The starting design is a 93-residue helical minibinder that rests mainly against the helices of its target, a bacterial sensor of an ECF-type sigma factor. All structures and outcomes here are computed, and none is measured.

Target: MKHKLLYIIILLISVSSFAQPKQGKIRALKIAFITEKLNLTEAEAEKFWPIYNTYDKNTSKIKHEEVYKIRQEIRQNMGTLSDAKANELLDRLIEAENNLSNEKIKLASKLRKVISAKKIILLKVAEEEFNRKMLERMKNMRQKRMNKNKP

Starting design: TLEEAEALMDELAREYGPSYGQIKAGAKSAADDPEDLADMYRFVYDAVMEAGTGNLSDVIEAMLEQLEDLSDEEILEYASMFSDDFDDDFDDD

The binder's second, third and fourth helices meet the target's stretch from G24 to E36, with the second also reaching target N53. The fifth touches target H64, Y68 and M138. Each candidate makes several swaps in the incumbent, the best design so far, and swaps always name binder residues.

G26Y/S29Y/L76W replaces two small residues hydrogen-bonded to target N53 and a leucine that hardly reaches the target. The prediction flags a possible affinity loss. The tyrosines lie against target A45, W49, P50 and N53, and the tryptophan against Y68 and R75, but both bonds to N53 disappear. This part of the second helix may sit too close for large rings.

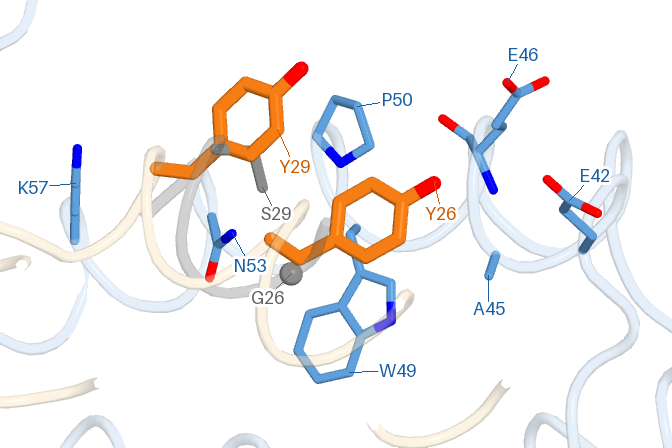
G26Y and S29Y near target W49, P50 and N53, with old side chains gray, new ones orange and target residues blue. Each close-up shows one of several predicted models, with close polar atoms joined by dashes; only those that persist from model to model count as bonds in the text.

In I60V/L64I/D93N, I60 starts against target A32, F33 and E36, L64 against L29, and D93 has no regular partner. The variant's predicted grip is no tighter or looser than before. Valine keeps target A32 and F33, and isoleucine keeps L29, so similar hydrocarbon side chains seem interchangeable here.

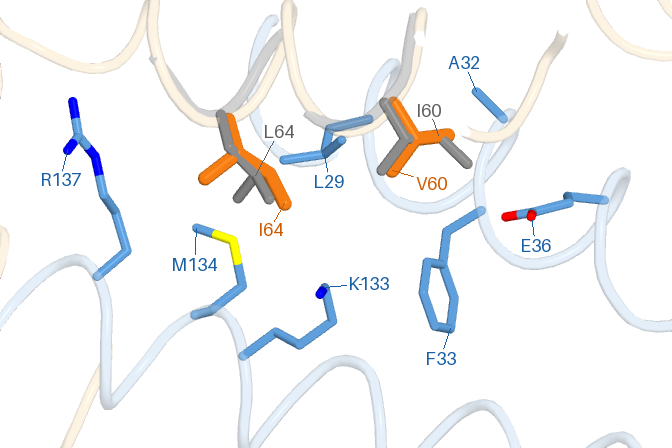
I60V and L64I beside target L29, A32 and F33.

L56F/E68F/A79I changes a leucine on target E36, a glutamate paired with R137 and an alanine skimming L135 and M138. These swaps render the binder less potent in the model. Binder F56 adds target T35 and I79 reaches L135, M138, K139 and R142, while the salt bridge goes. Binder E65 and M81 also lose backbone hydrogen bonds, so the extra bulk may disturb the fit.

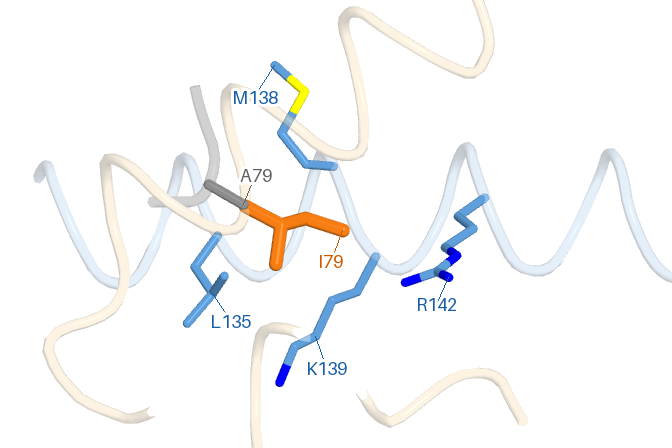
A79I with target L135, M138, K139 and R142.

M40F/E74Q/D88E alters a methionine lying across target G24, R27 and A28, a glutamate paired with K22, and an unengaged aspartate. A possible drop in affinity is predicted. The phenylalanine shifts to target A28 and I31, while the glutamine only grazes K22 and the new glutamate R71. A flexible methionine may follow this surface better than a rigid ring, though the lost charge pair could also matter.

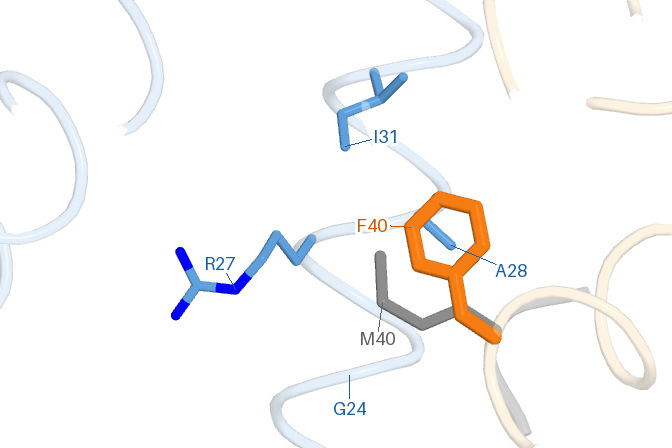
M40F with target G24, R27, A28 and I31.

S29N/L64M/E68T revisits the serine bonded to target N53, the leucine on L29 and the glutamate paired with R137. The modelled grip stays about the same. Asparagine preserves the hydrogen bond, and methionine holds target L29 while adding K133. Threonine cannot form the salt bridge, which suggests that this pair is dispensable.

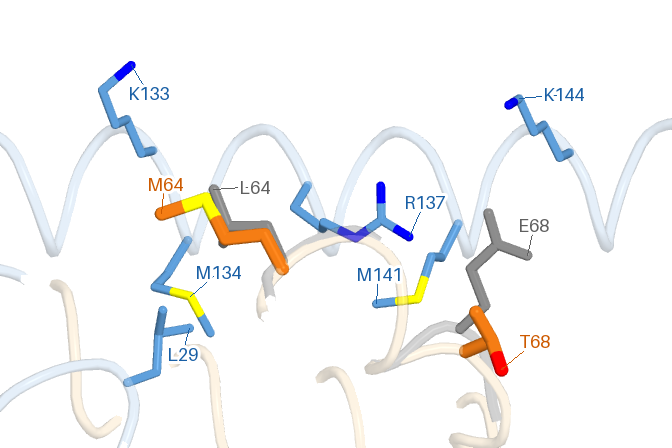
L64M and E68T near target L29, K133 and R137.

L64Y/D72E/E74M/S83I changes the leucine on target L29, acids paired with R145 and K22, and a serine at the fringe. Predicted potency neither rises nor falls. The tyrosine spreads over target L29, F33, F130, K133, M134 and R137; the new glutamate pairs with R142, methionine rests on K22, and isoleucine meets L135. Hydrogen bonds lost by binder E65, D69 and E77 may offset the added surface.

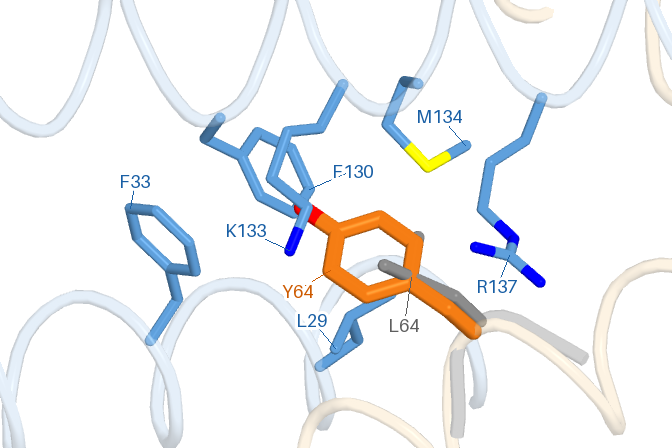
L64Y among target L29, F33, F130 and M134.

I23V/L56N/L64Y/D89W involves an isoleucine on target I31, A32 and T35, leucines on E36 and L29, and an aspartate brushing R142. The model flags a possible affinity loss. Valine gives up target I31 and asparagine stays on E36, while the tyrosine again spreads widely and tryptophan finds L135, M138 and K139. Since L64Y also appears in a neutral candidate, suspicion leans toward the other swaps, perhaps the thinner hydrophobic cover at positions 23 and 56.

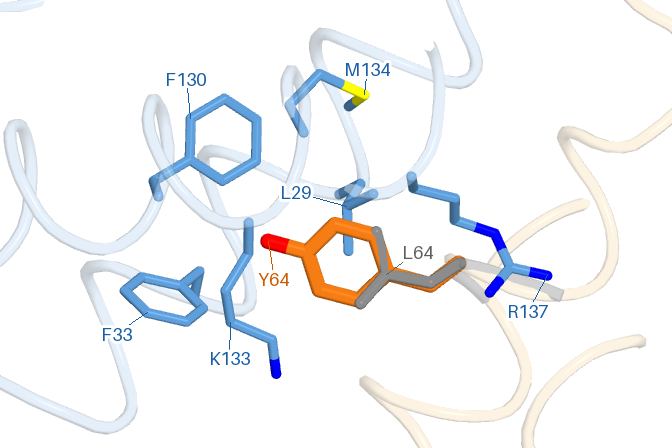
L64Y near target L29, F130, K133 and R137.

E68N/E77L/F90Y replaces the partner of target R137, a glutamate hydrogen-bonded to H64, and a phenylalanine on R142. The computed grip is essentially unchanged. Leucine still covers target H64 and Y68, but the asparagine and tyrosine make little or no contact. Neither glutamate's polar bond appears essential.

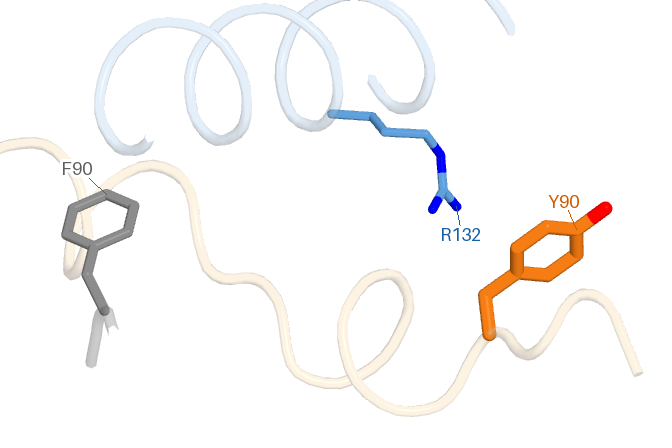
F90Y and target R132, with the old binder laid onto the new pose.

E61Q/E74D/F86V changes glutamates paired with target K133 and K22, plus a phenylalanine on R71 and L93. The swaps leave the binder about as potent in the model. Both salt bridges vanish, and valine merely brushes target L135. Such pairs may be worth little because water competes for the charges.

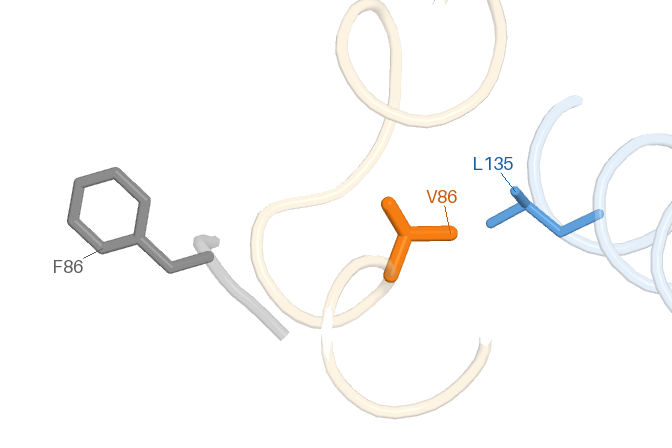
F86V and target L135, with the old binder laid onto the new pose.

In D36Q/S57A/E77Y/D91F, the old residues pair with target R27, hydrogen-bond to E36, hydrogen-bond to H64 and graze R142, respectively. The prediction flags a possible affinity gain, and this candidate becomes the incumbent. Glutamine hydrogen-bonds to target R27 and touches G24, while alanine nearly lets go of E36. Tyrosine covers target Q20, H64 and Y68, and phenylalanine lies along R71 and R75. The added aromatic surface plausibly helps, although no swap is tested alone.

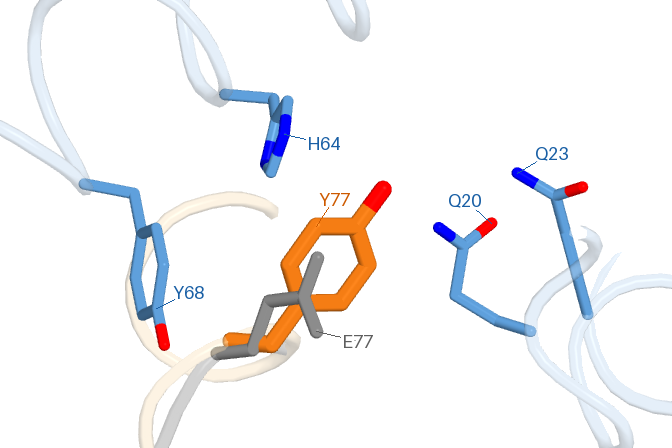
E77Y with target Q20, H64 and Y68.

L64H/S83D/D93E alters the leucine on target L29, the fringe serine, and an aspartate now paired with R142. The predicted grip matches the incumbent's. Histidine keeps target L29 and adds K133, and the two new acids contribute little contact. Position 64 seems to accept even a polar ring.

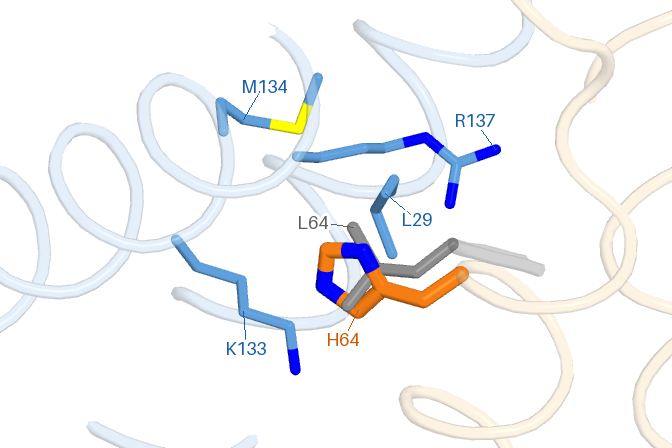
L64H with target L29, K133, M134 and R137.

Q22I/S80F/M81E replaces a glutamine touching target A45 and bonded to the L40 backbone, a serine on Y68, and a methionine on S60 and K63. These swaps render the binder more potent in the model, and all are carried forward. Isoleucine nestles among target T35, A45 and W49, while phenylalanine spans K63, H64, V67, Y68 and R71. Glutamate hydrogen-bonds to target S60 and H64, despite the like charge of nearby D56. Better coverage of two partly hydrophobic patches is a likely reason, though the credit cannot be divided.

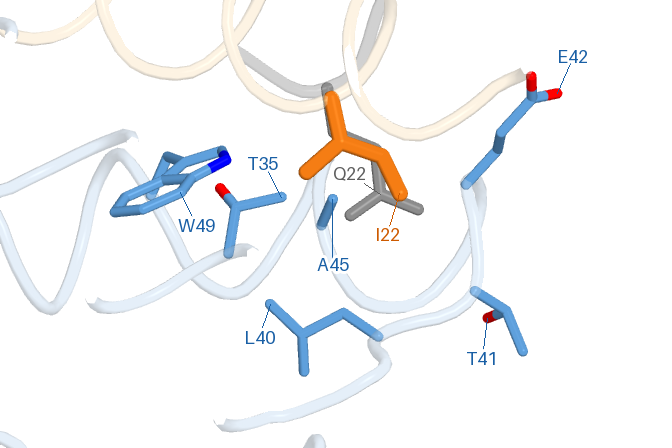
Q22I with target T35, L40, A45 and W49.

I60V/E61V/I75M changes the isoleucine on target A32, F33 and E36, the partner of K133, and an isoleucine on M138 and M141. The model flags a possible no-op for affinity. Binder V60 keeps target A32 and F33, V61 loses contact, and methionine extends to R145. The hydrophobic contacts largely survive, which probably explains the tie.

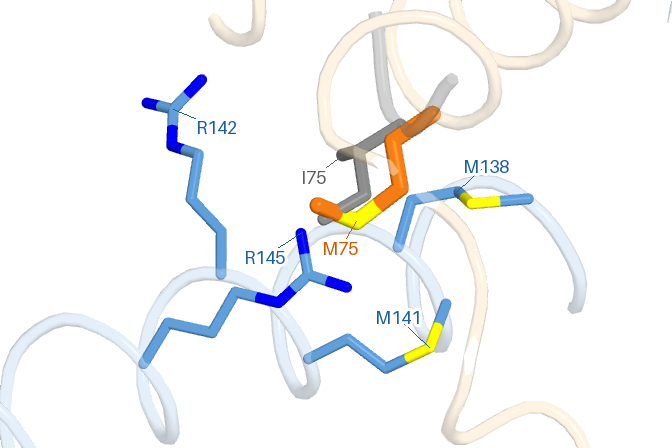
I75M with target M138, M141 and R145.

A31W/M63W/Y78Q/D84N involves an alanine skimming target R27 and K57, a methionine on A28, L29 and A32, a tyrosine on I26 and M138, and a free aspartate. The predicted grip is looser than before. Binder W63 and Q78 keep the same partners, and N84 grazes target R71. Binder W31 presses on target G24, R27, A28 and I31, while binder A30 and D32 lose their bonds to R27. Crowding is one possible cause; a polar glutamine between hydrophobic partners is another.

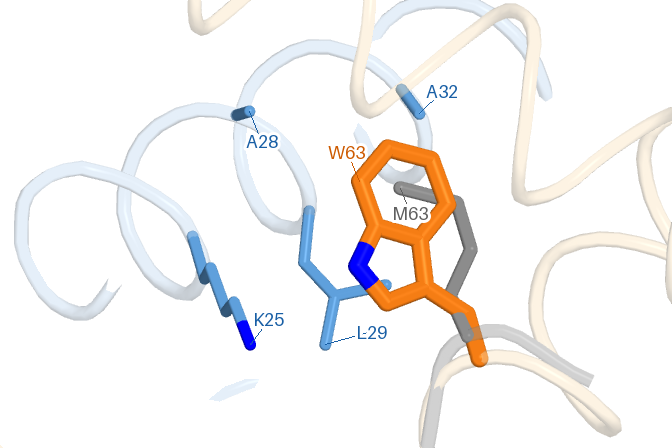
M63W with target A28, L29 and A32.

A30N/L56I/F86D/D87S changes an alanine touching target R27, N53 and K57, a leucine on T35 and E36, and two tail residues near R71. Computed potency holds level. Asparagine adds hydrogen bonds to target R27 and N53, isoleucine loses T35, and both tail positions disengage. The gains and losses may cancel.

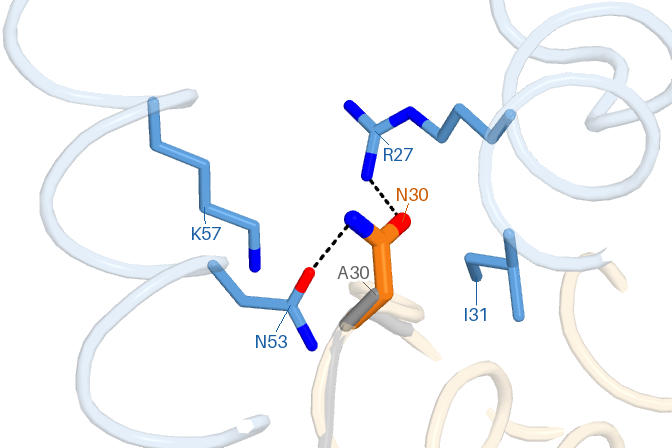
A30N with target R27, I31, N53 and K57.

A25Q/D32A/Q36L/M63V alters an alanine grazing target W49, an aspartate paired with R27 and K57, the glutamine bonded to R27, and the methionine on A28, L29 and A32. No clear affinity change is predicted. Valine retains only target L29, and the other three make faint contact or none. The contacts do not explain why these losses cost so little.

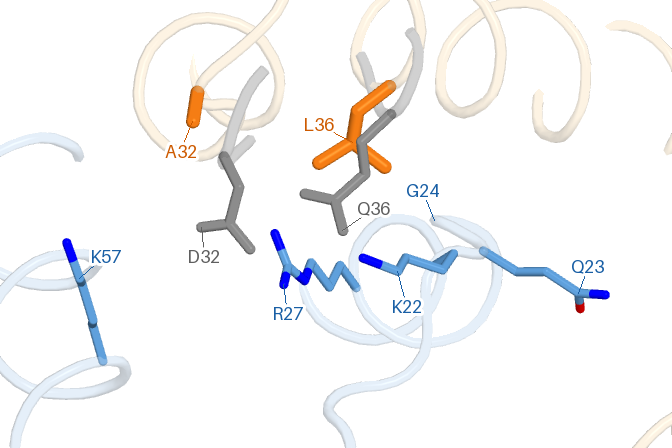
Q36L and D32A near target G24, R27 and K57.

The best design overall carries Q22I/D36Q/S57A/E77Y/S80F/M81E/D91F. It is predicted to bind better than the start, with a confidently modelled interface, although binder F91 no longer makes steady contact.

Final design: TLEEAEALMDELAREYGPSYGIIKAGAKSAADDPEQLADMYRFVYDAVMEAGTGNLADVIEAMLEQLEDLSDEEILYYAFEFSDDFDDDFFDD

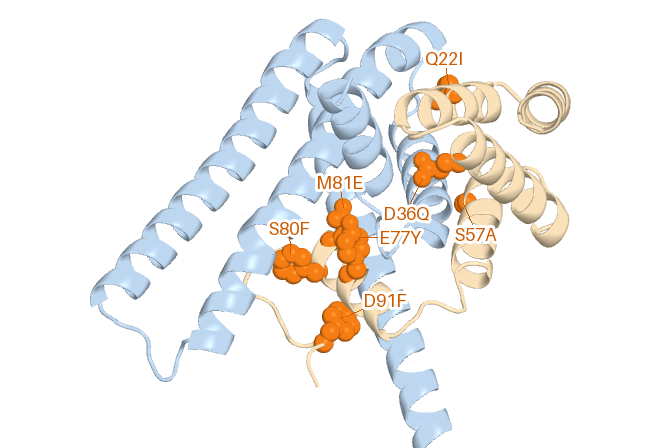
The final complex, with the target pale blue, the binder pale orange and side chains that differ from the start as orange spheres.

The predictions favor hydrophobic cover along the target's G24 to E36 stretch, supplied by binder I23, M40, L56, I60 and M63, with I75, Y78 and F82 on the patch around target M134, M138 and M141. The improved candidates add isoleucine at position 22 beside target W49, and aromatic rings at 77 and 80 around target H64 and Y68, always alongside other swaps. Positions 26 and 29 appear to suit small residues that keep their hydrogen bonds to target N53, while position 64 is permissive.

The salt bridges from binder positions 32, 61, 68 and 74 can be lost without a net predicted cost. The changes to be wary of, each seen only in combination, are large rings at 26, 29, 31, 40, 56 or 63, a shorter side chain at 23, and polar replacements at 56 or 78.